Design review: a minibinder against a Bacillales NAD(P)-dependent oxidoreductase

The binder covers a patch built from several loops, with helix and strand residues at its edges. Greasy and aromatic side chains fill much of the middle, and around them sit acidic residues on one side and a basic cluster on another. The target is an NAD(P)-dependent oxidoreductase from Bacillales, and the chain used here may be only one domain of it. The binder is a 63-residue minibinder: a short leading loop followed by two helices. All structures and binding outcomes described below are computed, not measured.

Target sequence: MSLKGLSVSGRVRSDGIDYYATPNWATEELIKREKFEGLILEPCSGAGAISKVLEENGLDVISSDIRIDEHIYGEKGIDLLSIEETQAKNIITNPPFFMATESVEKSLDLIPDGGKVAMILKIQFLEGQKRYNFFQSTPLRRVYVFCKRVVFWNELLQVDDGNRSKHGGTICFAWYVWEKGYKGKPEIEWIL
Starting binder sequence: MDDPYTTEERLRGYAYILKYFREYFRLYAKTNPEKAEFYAKQERKYRKMYRKALKEYREEKRQ

Predicted structure:
Amino acid sequence: MSLKGLSVSGRVRSDGIDYYATPNWATEELIKREKFEGLILEPCSGAGAISKVLEENGLDVISSDIRIDEHIYGEKGIDLLSIEETQAKNIITNPPFFMATESVEKSLDLIPDGGKVAMILKIQFLEGQKRYNFFQSTPLRRVYVFCKRVVFWNELLQVDDGNRSKHGGTICFAWYVWEKGYKGKPEIEWIL
Amino acid sequence: MDDPYTTEERLRGYAYILKYFREYFRLYAKTNPEKAEFYAKQERKYRKMYRKALKEYREEKRQ
Repeated sequence: MSLKGLSVSGRVRSDGIDYYATPNWATEELIKREKFEGLILEPCSGAGAISKVLEENGLDVISSDIRIDEHIYGEKGIDLLSIEETQAKNIITNPPFFMATESVEKSLDLIPDGGKVAMILKIQFLEGQKRYNFFQSTPLRRVYVFCKRVVFWNELLQVDDGNRSKHGGTICFAWYVWEKGYKGKPEIEWIL
Repeated sequence: MDDPYTTEERLRGYAYILKYFREYFRLYAKTNPEKAEFYAKQERKYRKMYRKALKEYREEKRQ
């Protein structure tokens, strides 16, 4: 049980147990390889790590997050799973892993035909008997596998079990890209 | 390393986010009633999702 860290001090509760930031280079590698036309929704924006990279590269982004904390980038208090409609053509995000399939399905429902959903997920998302039907019924088009470990930063948390503001990635990650209406088999690419 | 997408891990994820919503409800209960109400509503909504995940987990364990 770990909520005691949140209750130890006010700074722990604001120290972003909620703020695991996608490193800028990981988002940059996605947009080098995948073309996104039209408005992009980042519905799990946190402090804006993904959103800001997209915006700095000239893309139009709407940002939101279910949380209402002061450091949230974009519109606060918006649950992706409760959004009924959006003007976005594309969704790019780092979703809560325990809701990954729901997040993908909802995102595909929200966007128009030809739109793209990109999510950074652990490589294990590809396996598992329970996800077989999910992968057969969703238009996965590309998986970009990171050859090196992606290190996610807790932007607000200085957890000293020896200074854990950064930690080495022990898990392989990939950008998973769905394209609504795509009928073919997915392709795998590698990011060196 | 454990598979982060099992029914057990989903249940842990829902339990975690519920504890987060409860903690923030308590944080704001006296100082910001609007934020407290927001987190109470989120806790209620996600409790339903937790119950569904728990049912799935229990069904898996009955084999």

On the target, the patch includes loops I66 to I68, G77 to D79 and F97 to M99, plus helix residue E102, strand residue K122, and K130 and R131 on another helix. In the starting model, the binder's leading loop places Y5 among F97, K122, Q124, F125 and R131. Helix 1 brings R10 to F98 and E102, and Y14 to F98 and M99. Helix 2 brings Y46 to I66, M99 and D79, K45 to D79 and S82, and E60 to K130.

The first step is Y20L/A40K. Y20, on helix 1, packs against target I17 and R67 and hydrogen-bonds to D69; A40, on helix 2, has no steady contact. With Y20L/A40K in place, binding to the target is predicted to be about the same as for the best design so far, so the start is kept. L20 only grazes R67, and K40 still contacts nothing steadily. Leucine has no hydroxyl to keep the bond to D69, but the pose shifts and Y14 gains a hydrogen bond to E102, which may offset the loss.

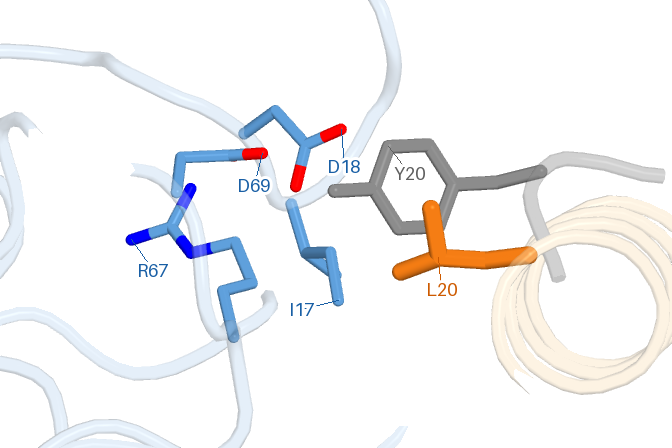
Close-up of Y20L, with the old side chain in gray, the new one in orange and target residues I17, D18, R67 and D69 in blue. Only one of the repeated predictions is pictured each time, with dashes for its possible hydrogen bonds; the discussion ignores those that don't recur across predictions.

Next comes Y5L/Y20F, again on the starting design. Y5 packs into its mixed pocket, its side chain hydrogen-bonds to the backbone of K122, and its own backbone bonds to R131. Y20 has the contacts just described. Entry note: the Y5L/Y20F variant of this binder is predicted to bind the target about as tightly as the best design so far, and it is not carried forward. L5 keeps F97, F125 and R131 and adds F98, while F20 packs on G16, I17 and R67. The pose shifts, and contacts from P4, T7 and R10 are lost. Greasy contact probably makes up for the missing hydrogen bonds.

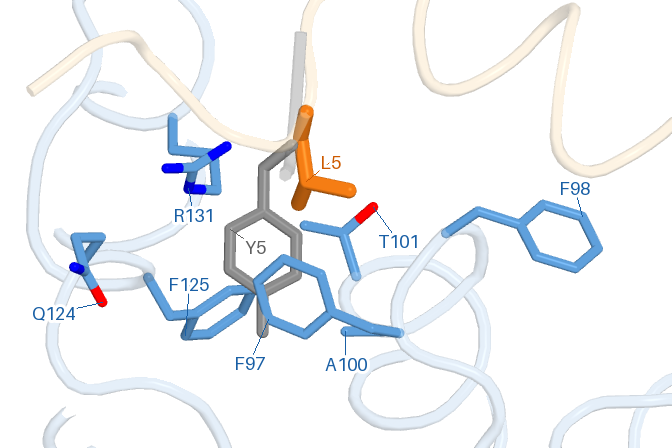
Close-up of Y5L beside target residues F97, F98, A100, T101, Q124, F125 and R131.

The following step is Y20H/Y24L. Y20 is as before, and Y24, one helical turn further along, packs on D69. Assuming the binder acquires Y20H/Y24L, the complex with the target is predicted to be far less stable, and the start stays in place. The model settles on no reliable placement, so there are no new contacts to read. L24 lacks both ring and hydroxyl, and H20 is more polar than the tolerated L20 and F20; either change, or the pair, could be responsible.

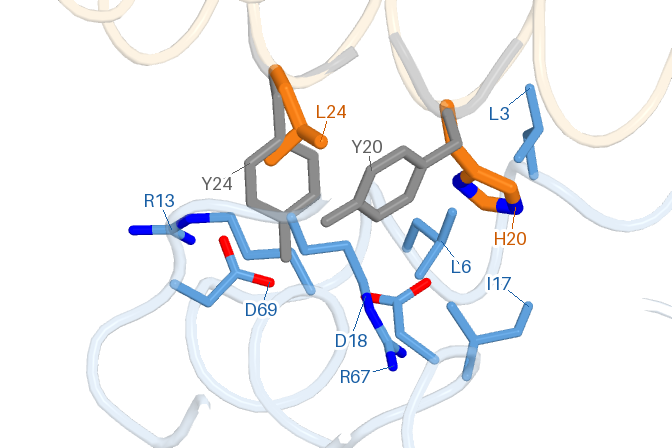
Y20H and Y24L laid onto the earlier design's pose, near target residues I17, D18, R67 and D69.

Four mutations arrive together in R10G/E23A/F38I/E60W. R10 packs on F98, hydrogen-bonds to its backbone and forms a salt bridge with E102. E23 has no steady contact, F38 packs on I68 and G77, and E60 forms a salt bridge with K130. Binding verdict, R10G/E23A/F38I/E60W in the binder: worsened, by prediction. The set is dropped. No dependable pose emerges. G10 and W60 each remove a charge that faces an opposite charge on the target, a likely cost, though the four effects cannot be separated.

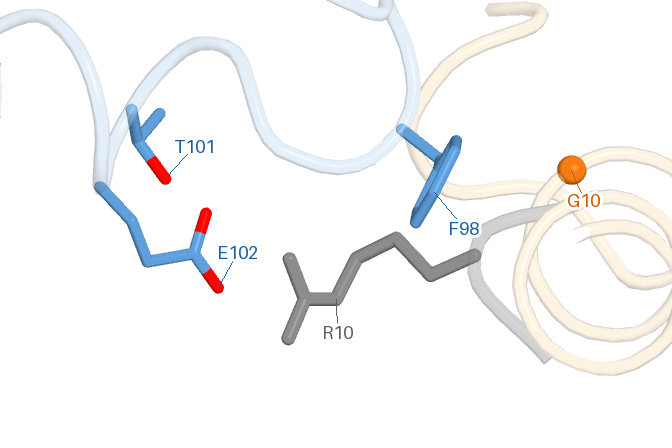
R10G laid onto the earlier design's pose, near target residues F98, T101 and E102.

Y14M/Y46R changes one residue on each helix. Y14 packs on F98 and M99; Y46 packs on I66 and M99 and hydrogen-bonds to D79. With Y14M/Y46R in place, binding to the target is predicted to be weaker than for the best design so far, which remains the start. The new contacts cannot be read with any trust. Arginine could suit acidic D79, but its charge is a poorer match for I66 and M99. M14 also gives up an aromatic ring, so the blame may be shared.

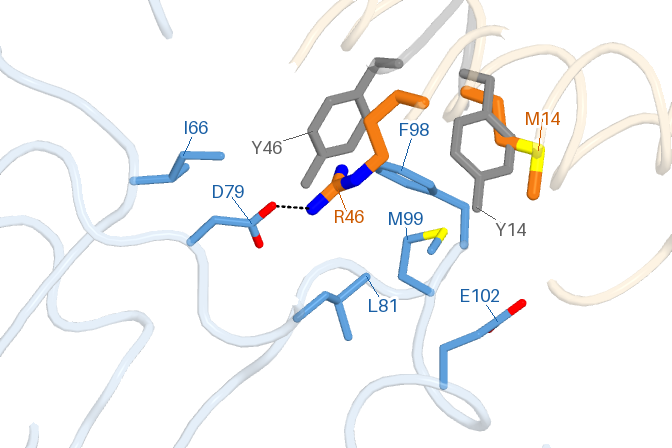
Close-up of Y14M and Y46R with target residues I66, D79, L81, F98, M99 and E102.

M1F/Y5F/Y24W/Y46K spreads changes from the leading loop to helix 2. M1 packs on I171, while Y5, Y24 and Y46 hold the contacts already given. Entry note: the M1F/Y5F/Y24W/Y46K variant of this binder is predicted to bind the target far less tightly than the best design so far, and it is set aside. Again the model offers no trustworthy pose. K46, like R46 before it, puts a positive charge beside greasy I66 and M99, a plausible weakness, but nothing here isolates it.

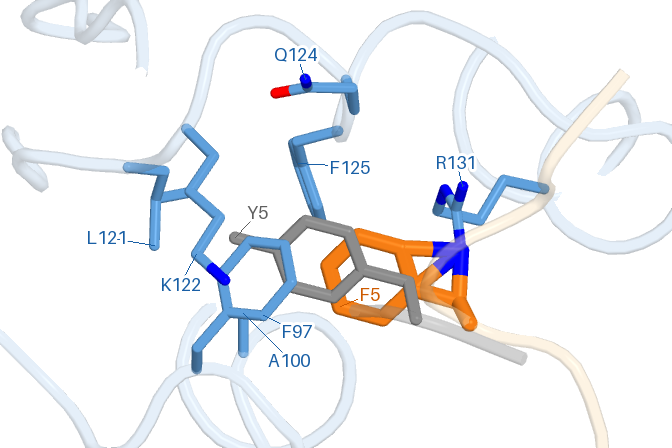
Close-up of Y5F near target residues F97, L121, K122, Q124, F125 and R131.

E23R/Y24W touches two neighbors on helix 1. E23 has no steady contact and Y24 packs on D69. Assuming the binder acquires E23R/Y24W, the complex with the target is predicted to be about as stable as before, and the start is retained. R23 still finds no steady partner and W24 still packs on D69. The preserved aromatic contact probably explains the small effect, and it suggests that W24 alone is not what sinks the previous set.

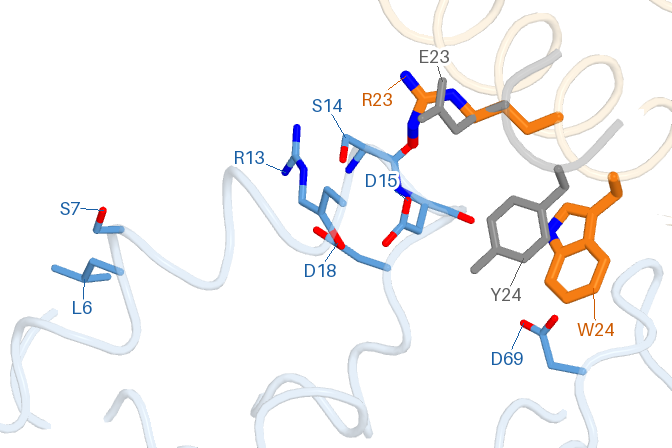
Close-up of E23R and Y24W with target residues R13, S14, D15, D18 and D69.

Y14D/L27Q/Y39F/K45A comes next. Y14 packs on F98 and M99, and L27 has no steady contact. Y39 packs on I68 and hydrogen-bonds to D69, while K45 forms a salt bridge with D79 and a hydrogen bond to S82. Binding verdict, Y14D/L27Q/Y39F/K45A in the binder: much worsened, by prediction. The start is kept, and no reliable pose is available. D14 would set an acid against greasy F98 and M99 with E102 nearby, a likely clash of character, though the loss of K45 may matter too.

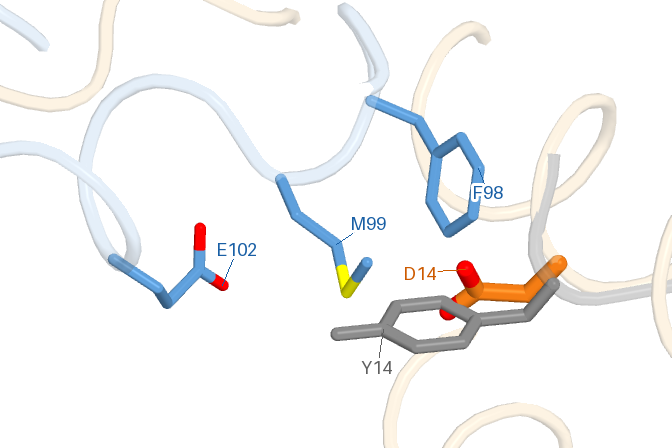
Y14D laid onto the earlier design's pose, near target residues F98, M99 and E102.

R12I/Y14F returns to helix 1. R12 has no steady contact, and Y14 sits on F98 and M99. With R12I/Y14F in place, binding to the target is predicted to be stronger than for the best design so far, and both mutations are carried forward. F14 keeps F98 and M99, and I12 packs on target R13. The pose shifts, M49 now reaches L81, and T7 trades its hydrogen bond to K130 for packing. Phenylalanine keeps the ring without the polar hydroxyl, which plausibly suits this greasy spot, but I12 may contribute as well.

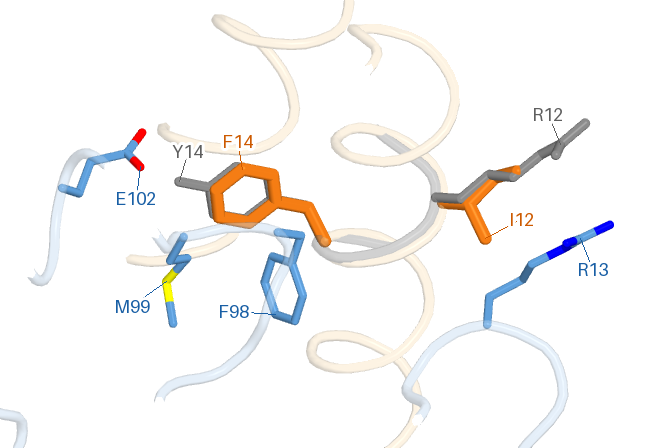
Close-up of R12I and Y14F with target residues R13, F98, M99 and E102.

On that new background comes Y16A/Y20M. Here Y16 only grazes S14, and Y20 packs on R67. Entry note: the Y16A/Y20M variant of this binder is predicted to bind the target more tightly than the best design so far, and it replaces it. A16 has only a faint contact with V12, while M20 packs on I66. After a shift in pose, Y24 packs on R67 and I68 and T7 regains its hydrogen bond to K130, while Y5 loses its backbone bond to R131 and F14 loses M99. Greasy M20 against greasy I66 is a reasonable partial explanation.

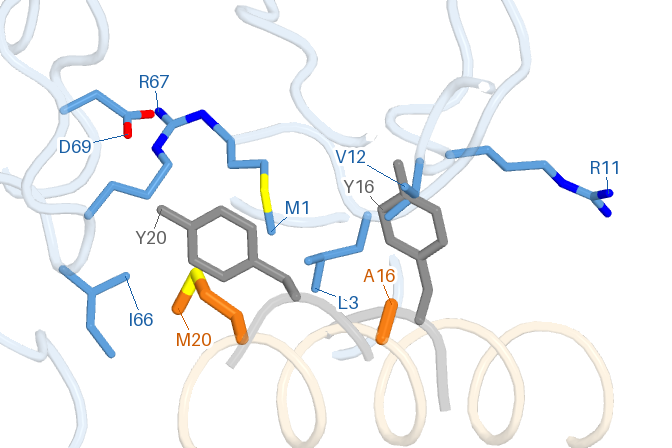
Close-up of Y16A and Y20M with target residues V12, I66, R67 and D69.

T7S/F21S/F38Y/Y39F builds on this design. T7 hydrogen-bonds to K130, F21 packs on I66, F38 brushes G77, and Y39 lightly touches I66, I68 and G77. Assuming the binder acquires T7S/F21S/F38Y/Y39F, the complex with the target is predicted to be more stable, and all four mutations are kept. S7 and S21 make no steady contact, and F39 only brushes G77. Y38 gains a hydrogen bond to the backbone of D79, F14 regains M99, and I17 packs on M99, while Q42 loses its bond to D79. The hydroxyl added at position 38 is the clearest candidate for the gain, but it is not tested alone.

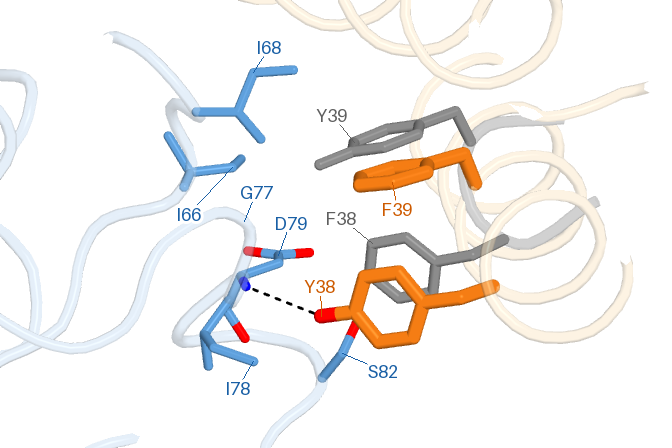
Close-up of F38Y and Y39F with target residues I66, I68, G77, I78, D79 and S82.

I17M/Q42V follows. Binder I17 packs on target I17, F98 and M99, and Q42 packs on I66. Binding verdict, I17M/Q42V in the binder: improved, by prediction. Both changes are carried forward. M17 packs on I66 and F98, and V42 now lies against D79. K45 gives up its salt bridge with D79 and packs on L81 and S82 instead. Methionine is greasy and flexible, which probably suits I66 and F98; the contacts do not explain what V42 adds.

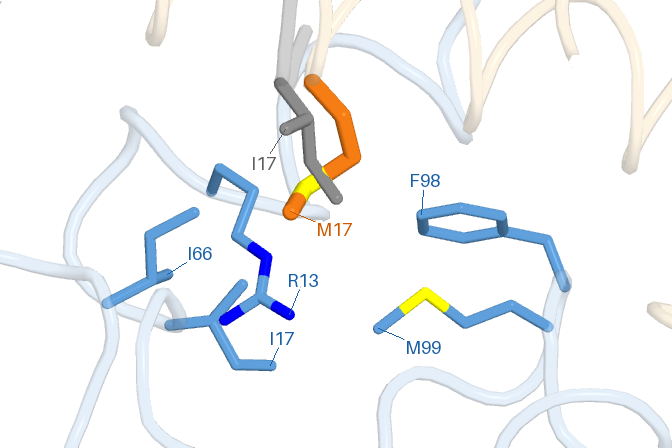
Close-up of I17M with target residues R13, I17, I66, F98 and M99.

A29L/R47M changes two residues, one on each helix, that have no steady contact with the target. With A29L/R47M in place, binding to the target is predicted to be about the same as for the best design so far, which is left unchanged. L29 and M47 remain without steady partners, and the only gain is A16 packing on G16. Positions this far from the interface would be expected to have little direct effect.

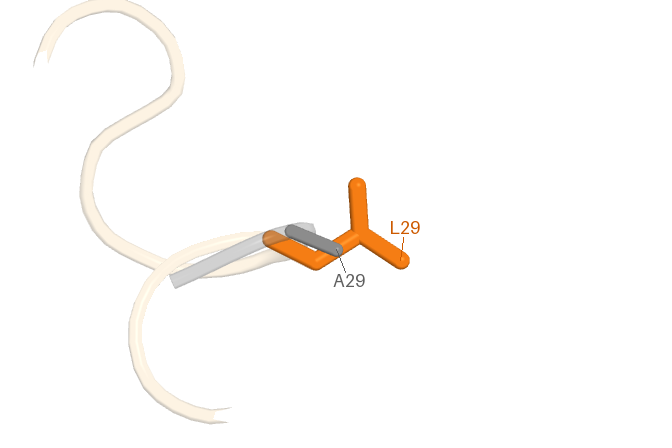
Close-up of A29L, where no target residue lies close enough to be drawn.

P4G/L18A pairs a leading-loop position with one on helix 1. P4 packs on K122, and L18 touches nothing steadily. Entry note: the P4G/L18A variant of this binder is predicted to bind the target about as tightly as the best design so far, so it is not adopted. G4 has only faint contact with F97 and K122, and A18 has none that lasts. The P4 contact is probably a minor one.

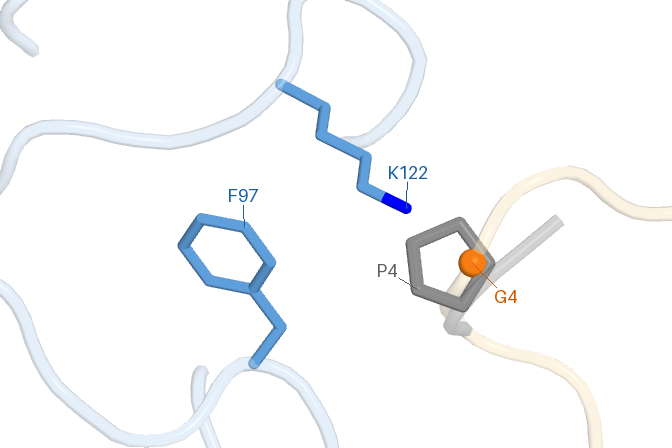
Close-up of P4G with target residues F97 and K122.

Y5N/E9D/A15L/M49L is the next set. Y5 still fills its pocket and bonds to the backbone of K122. E9 grazes F98, A15 has no steady contact, and M49 packs on L81. Assuming the binder acquires Y5N/E9D/A15L/M49L, the complex with the target is predicted to be about as stable as before, and the best design stands. N5 keeps only F97 and F98, D9 still grazes F98, L15 finds nothing, and L49 weakly touches L81 and E102. The pose shifts. So many contacts vanish at position 5 that a loss might be expected, and the contacts do not explain why none is predicted.

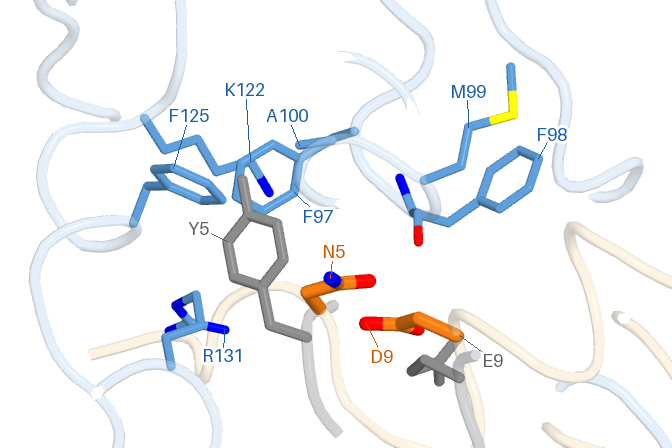
Close-up of Y5N and E9D with target residues F97, F98, K122, F125 and R131.

R10K/I12V/F14L/Y38H alters four positions. R10 packs on F98, bonds to its backbone and pairs with E102. I12 now has no steady contact, F14 packs on F98 and M99, and Y38 bonds to the backbone of D79. Binding verdict, R10K/I12V/F14L/Y38H in the binder: worsened, by prediction. The set is rejected. K10 keeps the salt bridge but loses F98, L14 keeps F98 but loses M99, H38 bonds to the backbone of G77 instead, and V12 touches nothing steadily. Lysine keeps the charge of arginine but has fewer hydrogen-bonding groups, which may be part of the cost.

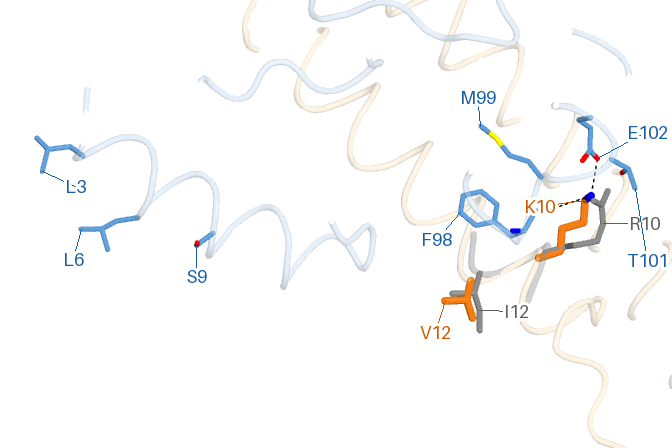
Close-up of R10K and I12V with target residues F98, M99, T101 and E102.

The best design overall is therefore the one reached with I17M/Q42V. It carries T7S, R12I, Y14F, Y16A, I17M, Y20M, F21S, F38Y, Y39F and Q42V, and its predicted binding is far stronger than that of the start.

Final binder sequence: MDDPYTSEERLIGFAAMLKMSREYFRLYAKTNPEKAEYFAKVERKYRKMYRKALKEYREEKRQ

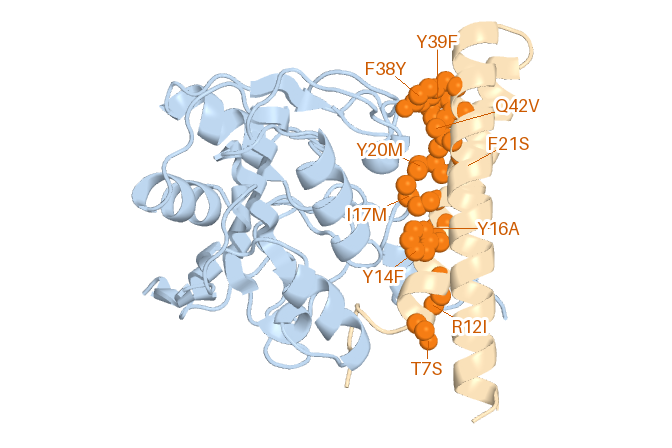
The whole final complex, with the target in pale blue, the binder in pale orange and the side chains that differ from the start as orange spheres.

What the predictions favor is a greasy ridge along helix 1, framed by a few well-placed polar groups. Position 14 meets F98 and M99 and does best as phenylalanine; sets with methionine, leucine or aspartate there all fare worse, though always alongside other changes. Methionine at 17 and 20 suits I66, with F98 also within reach of 17. Position 20 tolerates leucine and phenylalanine, but histidine appears only in a failed pair. Position 24 should stay aromatic, tyrosine or tryptophan, near R67 and I68.

Arginine is the safest choice at position 10, where it serves both F98 and E102; the sets with glycine and lysine both lose ground. On helix 2, tyrosine at 38 can reach the backbone of D79, and tyrosine at 46 contacts D79, L81 and M99. Arginine or lysine at 46 is best avoided, since both appear only in weakened sets. K45 and E60 are worth keeping, because the sets that remove them are predicted to do worse, although neither is tested alone.

The leading loop is more forgiving: Y5 makes many contacts, yet sets with leucine or asparagine there hold level, and P4 can become glycine without a clear penalty. The broad caution is against placing charge on the greasy F98 and M99 surface, and against crediting any single mutation where several change at once.